Client: The target is a DUF1842 domain-containing protein from Oxalobacteraceae: MSQLFTAVYEVNSAVDGGPTLRLNLVVDGRNDSVVGHVQLDDFSGASKAISVRGHHVEIDGDQPMQAIVLAGTPTIFPCKDEDPSAFQLLMVLPTAWKDGQVCYKMSFGKSAPRVLEIHDGIARAVMQVAN

The starting nanobody, numbered sequentially along its chain, is: QVQLQESGGGLVQAGGSLRLSCTTSGFTVIFNSISWFRQAPGEEREFVGRIYTSDGGTRYADSVKGRFTISRDNAKNTFYLQMNSLKTEDTAVYYCAAFSFSANETYWGQGTQVTVSS

The predicted pose of the binder on its target:
């Protein structure tokens, strides 16, 4: 009956040399809530972390699956005019919060942002801890 | 202040092994990942590998996969890069780098020279 757990996912692109996204999530199964943070790493040494929140929903069918939607949390400090945390993610896990598919978009910069879009992300569950 | 110091570099023959250390000191910041990079003369710095402190997961550049291993000794606040089957192409200055989510910053060491002779 415990509905609160933590989960870590590693998301890689199907293309070698693409970025790695790490999701560190706390999932509340009772009320569809998900919170946590993500860390984007590339091979140049650049790392960026963003706080996220969102929801999960079970999609019924022949094989019930979980759909997770996450969005970046805006910074609390008002010293900047842009939203550097513009992050959106959809993750679909076919069974039991294990492995699945991900697409995500992350914007970088201020008024003319670069946009990273990943459409073929592969998520692997690397750790899950029940509460 | 947070300081990272690499050690263990030196001269080694091709096919040999060497273990680098990255020791962290003077910090109250928790690191989310420790990475190794290298830079050969006249070249851009390249990623070698990373270990995540939350779960011990690792990721390596294709050029070193299967030959290099990152590990840690939490009791000593030290991270290691074990380099096996070394090639002359591995000659470079090796740097460790620590990323902290709470600071949203990367801290760099000063580097240690590795020279692989044929």

Consultant: All structures and binding outcomes here are computed predictions, not measurements.

Client: In the binder's CDR2, R50 rests against target D41. Say whether R50Y raises binding.

Consultant: It doesn't; predicted binding falls sharply, and no reliable pose emerges. Tyrosine probably suits this spot poorly because it puts an uncharged, rigid ring beside an acidic residue.

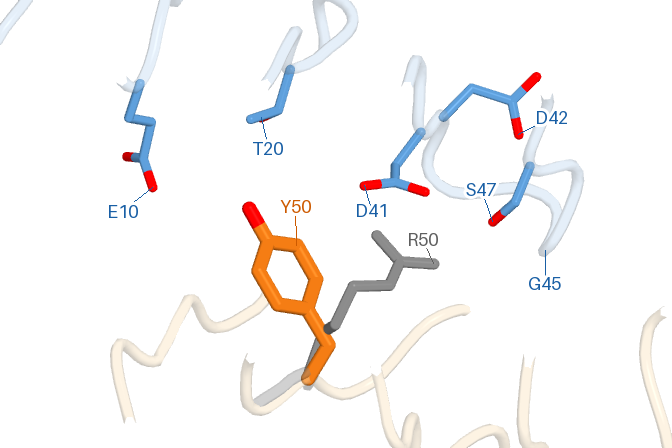
R50Y overlaid on the earlier pose, with the old side chain gray, the new one orange, and target residues, including D41, G45 and S47, blue. Throughout, dashed lines are the polar contacts of just the one model drawn; the text goes by what most predictions agree on, which may be fewer bonds.

Client: Also in CDR2, Y52 lies against target R22 and hydrogen-bonds to target D41, while binder D55 forms a salt bridge with that arginine. Does Y52F/D55Q improve binding, or is it a liability?

Consultant: It's a serious predicted liability, leaving the binder's placement uncertain. Phenylalanine lacks the hydroxyl and glutamine lacks the charge, so either loss could be responsible.

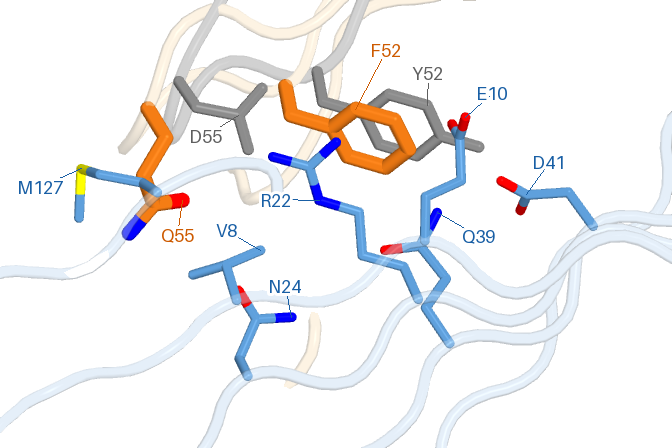
Y52F/D55Q near target R22, D41 and M127.

Client: R59 in CDR2 hydrogen-bonds to target N12 and T20, and packs against target T20 and F43. Rate R59L as positive, negative, or null for affinity.

Consultant: Strongly negative, most likely, with no convincing complex predicted. Leucine is shorter and its side chain cannot hydrogen-bond, which may matter on this partly polar patch.

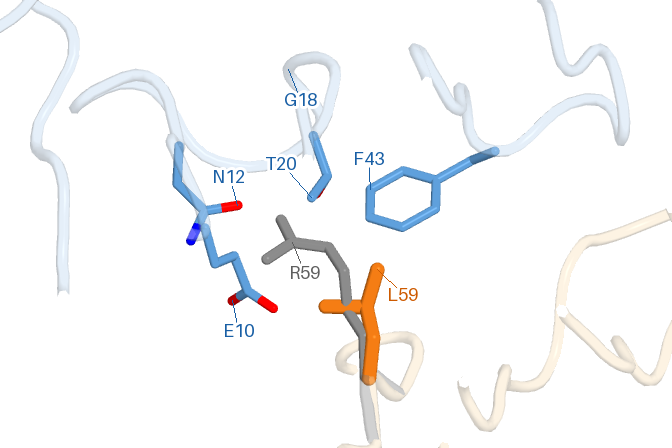
R59L overlaid on the earlier pose, near target N12, T20 and F43.

Client: F101 in CDR3 touches target H37, A49 and I50, while binder Y52 contacts target R22 and D41. Say whether Y52L/F101I raises binding.

Consultant: It doesn't; modelled binding is far weaker, without a dependable pose. Two aromatic rings and a hydrogen-bonding hydroxyl disappear together, so neither mutation can take the blame alone.

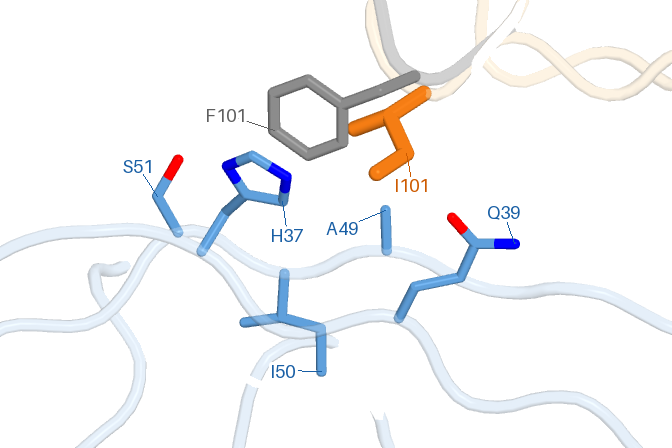
F101I overlaid on the earlier pose, near target H37, A49 and I50.

Client: Binder R50 meets target D41, and binder F101 meets target H37, A49 and I50. Does R50K/F101Y improve binding, or is it a liability?

Consultant: It improves predicted binding and becomes the best design so far. K50 stays against target D41, adding a salt bridge to it and a hydrogen bond to target S47. Y101 keeps target H37 and A49 but trades I50 for a hydrogen bond to S51. The binder's framework residue F47 also gains contact with target G45. The added polar bonds plausibly help, though the two mutations share the credit.

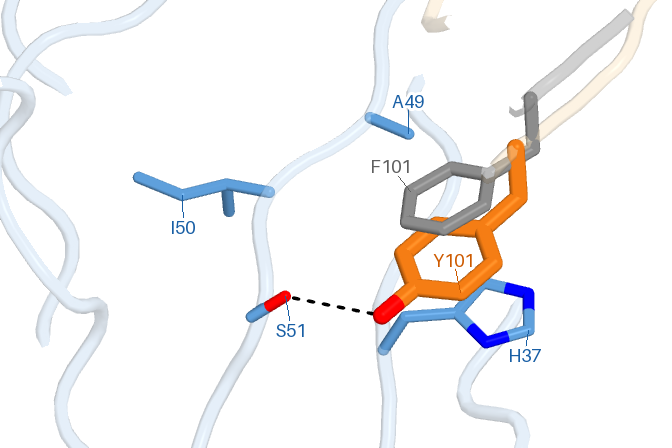
F101Y beside target H37, A49, I50 and S51.

Client: On that new background, G57 in CDR2 only grazes target R22. Rate G57W as positive, negative, or null for affinity.

Consultant: Negative by a wide margin, according to the prediction, and no clear pose forms. There may be too little room for tryptophan, or the loop may need glycine's backbone flexibility.

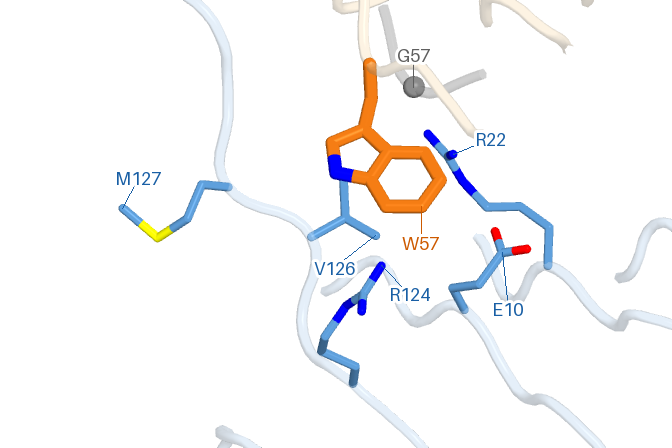
G57W near target E10, R22 and V126.

Client: Binder K50 bonds with target D41 and S47, while N104 in CDR3 just brushes target A49. Say whether K50R/N104D raises binding.

Consultant: It doesn't; it lowers predicted binding. R50 keeps the salt bridge to target D41, but hydrogen-bonds to the target's G45 backbone instead of S47. D104 makes only glancing contact with target A49 and K80. Lysine may fit better, or the new negative charge may be unwelcome; the contacts don't settle it.

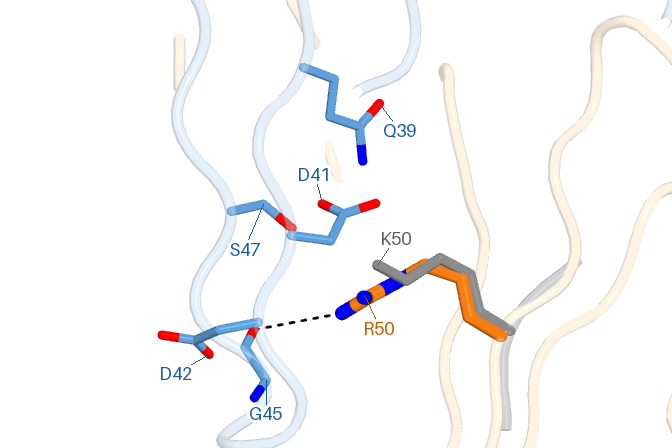
K50R among target D41, G45 and S47.

Client: Take binder N104 alone, with its faint contact to target A49. Does N104Y improve binding, or is it a liability?

Consultant: It's a major liability in the prediction, which yields no trustworthy pose. So light a contact hardly explains that, although a bulky ring might crowd the target's strand.

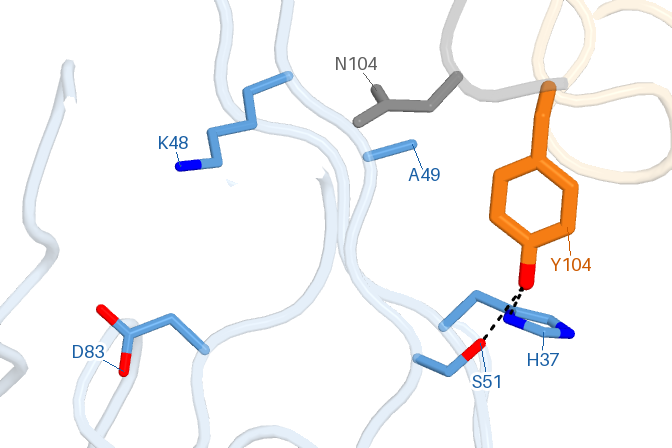
N104Y near target K48, A49 and S51.

Client: Binder Y52 spans target R22 and D41. Rate Y52Q as positive, negative, or null for affinity.

Consultant: Very negative, most likely; the modelled binder finds no settled position. Glutamine can hydrogen-bond, but probably cannot replace tyrosine's reach or its flat face against the arginine.

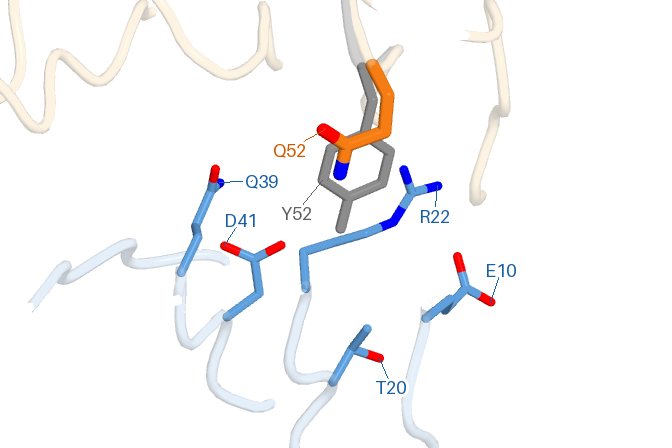
Y52Q overlaid on the earlier pose, near target R22 and D41.

Client: Y101 in CDR3 sits against target H37 and A49 and hydrogen-bonds to target S51. Say whether Y101I raises binding.

Consultant: It does in the prediction, making this variant, with K50 retained, the best design so far. I101 keeps target H37 and A49, adds Q39 and gives up the S51 bond. A compact, branched side chain may nestle better against these strands. That also points to Y52L as the likelier problem in Y52L/F101I, though the backgrounds differ.

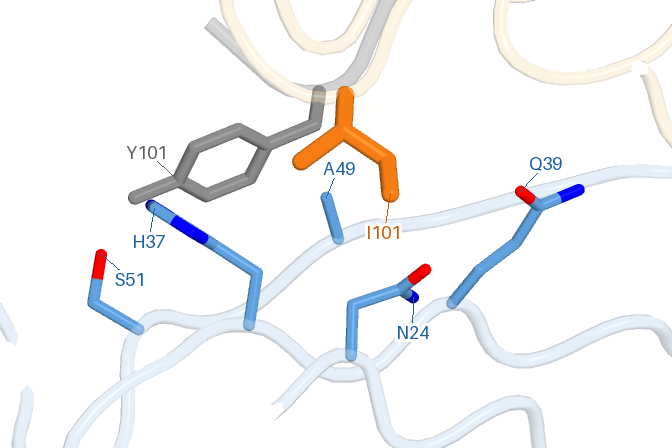
Y101I beside target H37, Q39 and A49.

Client: With I101 in place, binder Y52 still engages target R22 and D41. Does Y52R improve binding, or is it a liability?

Consultant: It's a severe liability for computed binding, with no credible pose. Arginine could in principle pair with target D41, but it would probably also face repulsion from target R22.

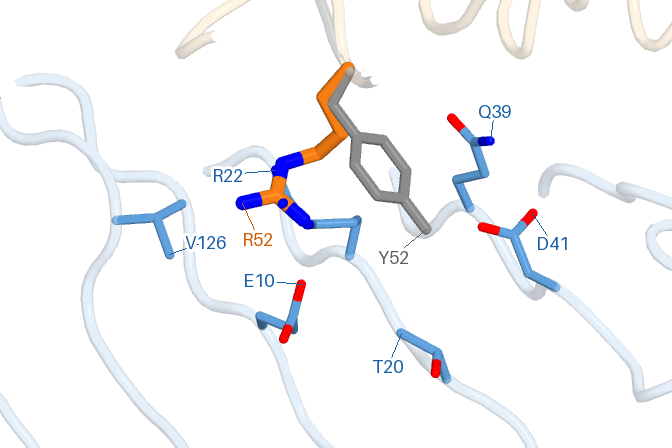
Y52R overlaid on the earlier pose, near target E10, R22 and D41.

Client: Binder D55 now touches target V126 as well as pairing with target R22, and binder Y52 holds target R22 and D41. Rate Y52E/D55V as positive, negative, or null for affinity.

Consultant: Heavily negative is the expectation, and the pose is unresolved. A glutamate near the arginine apparently cannot make up for removing both the ring and the existing salt bridge.

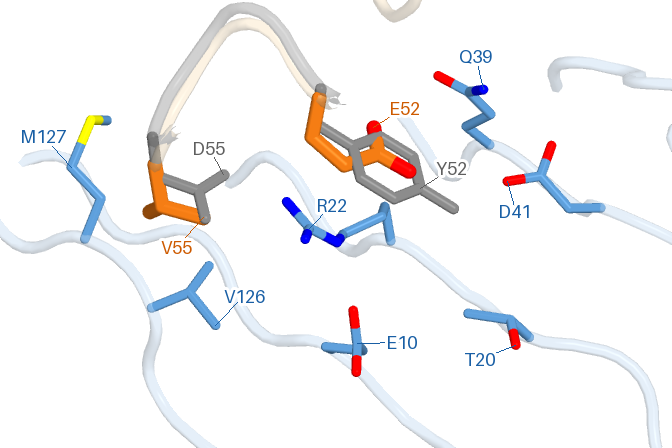
Y52E/D55V overlaid on the earlier pose, near target R22, D41 and V126.

Client: Binder K50 has its salt bridge to target D41 and hydrogen bond to target S47. Say whether K50Y raises binding.

Consultant: It doesn't; predicted binding drops steeply, with no reliable placement. Tyrosine fares badly here whether it replaces arginine or lysine, which suggests that the positive charge matters.

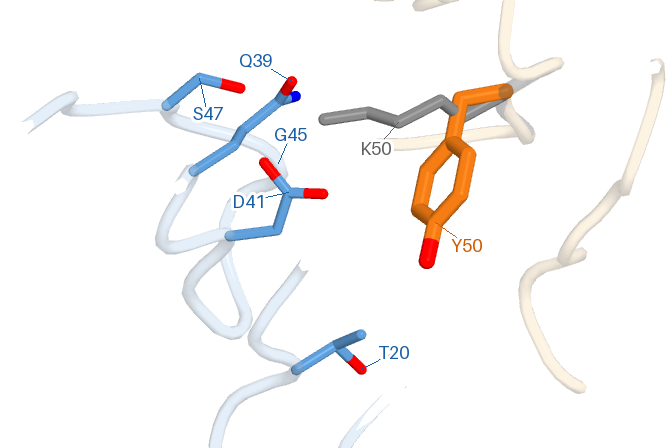
K50Y overlaid on the earlier pose, near target D41 and S47.

Client: F99 in CDR3 lies across target Q39, S47, K48 and A49, while binder Y52 contacts target R22 and D41. Does Y52M/F99W improve binding, or is it a liability?

Consultant: It's a large predicted liability, and the binder sits differently. M52 touches target D41 and D42, while W99 lands on target G18, P19, D42 and F43. Losing the tyrosine, enlarging the CDR3 ring, or both may undo the original fit.

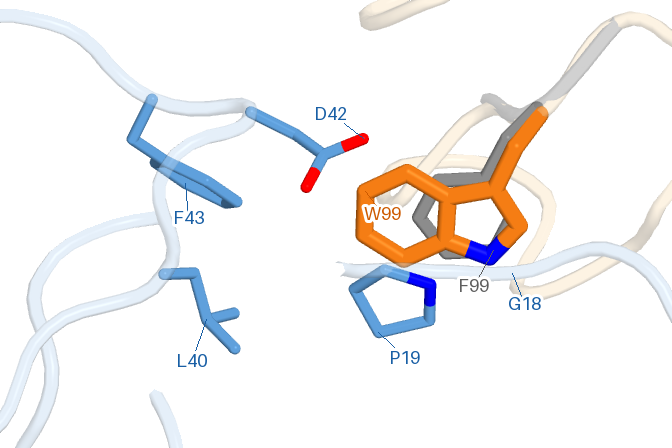
F99W with the old binder overlaid on the new pose, near target G18, P19, D42 and F43.

Client: Binder D55 pairs with target R22 and leans on target V126. Rate D55L as positive, negative, or null for affinity.

Consultant: Sharply negative, most likely, with no well-defined complex predicted. Leucine is similar in size and might suit the valine, so the missing charge is the probable cause.

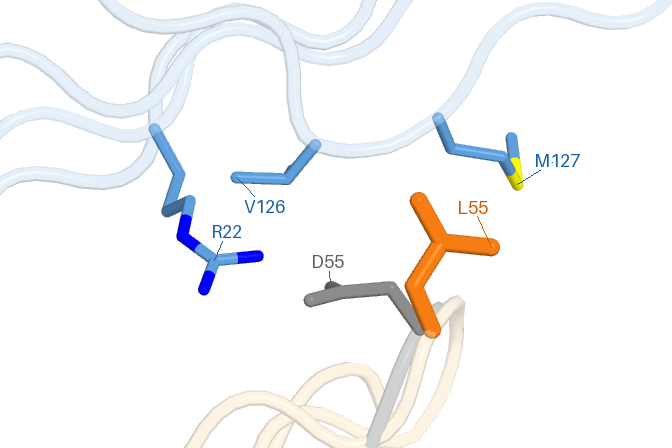
D55L overlaid on the earlier pose, near target R22, V126 and M127.

Client: Binder F99 covers target Q39, S47, K48 and A49. Say whether F99T raises binding.

Consultant: It doesn't; expected binding is much lower, and the pose is uncertain. Threonine is probably too small to cover that stretch of surface.

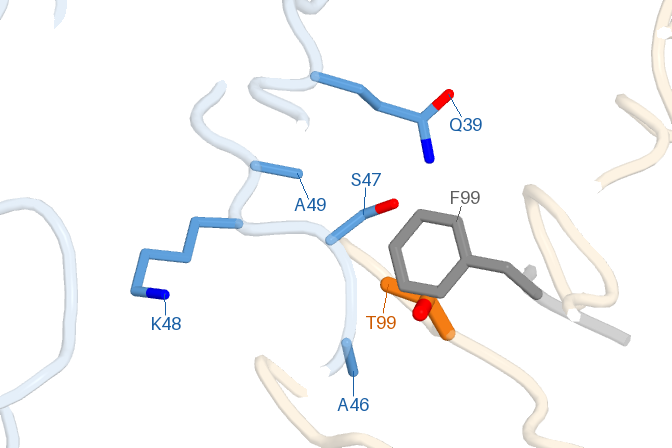
F99T near target Q39, S47, K48 and A49.

Client: Which design comes out best overall?

Consultant: The one carrying R50K/Y101I along the way, or R50K/F101I relative to the start. Its predicted binding is far better than the starting nanobody's, and its interface is modelled with confidence: QVQLQESGGGLVQAGGSLRLSCTTSGFTVIFNSISWFRQAPGEEREFVGKIYTSDGGTRYADSVKGRFTISRDNAKNTFYLQMNSLKTEDTAVYYCAAFSISANETYWGQGTQVTVSS

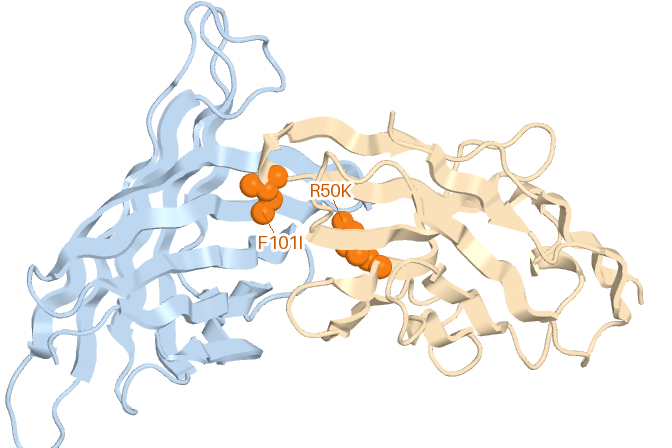
The whole final complex, with the target pale blue, the binder pale orange, and binder K50 and I101 as orange spheres.

Client: What does this target want from a binder?

Consultant: In CDR2, the predictions favor matched charges around a tyrosine: lysine at 50 for target D41 and S47, aspartate at 55 for target R22, and Y52 reaching both of those charged residues. Arginine is preferred to leucine at binder position 59, although in the final model it only packs against target T20.

In CDR3, they favor phenylalanine at 99 across target Q39 and S47 through A49, and a compact hydrophobic isoleucine at 101 against target H37, Q39 and A49. Asparagine suits binder position 104, where it ends up hydrogen-bonding to the backbone of target A49. Binder S33 also bonds to target Q39, and framework F37 and F47 rest on target G45, but no variant tests those positions.

The predictions argue against removing the charge at binder positions 50, 55 or 59, replacing Y52, shrinking F99, or putting bulky rings at 57 and 104.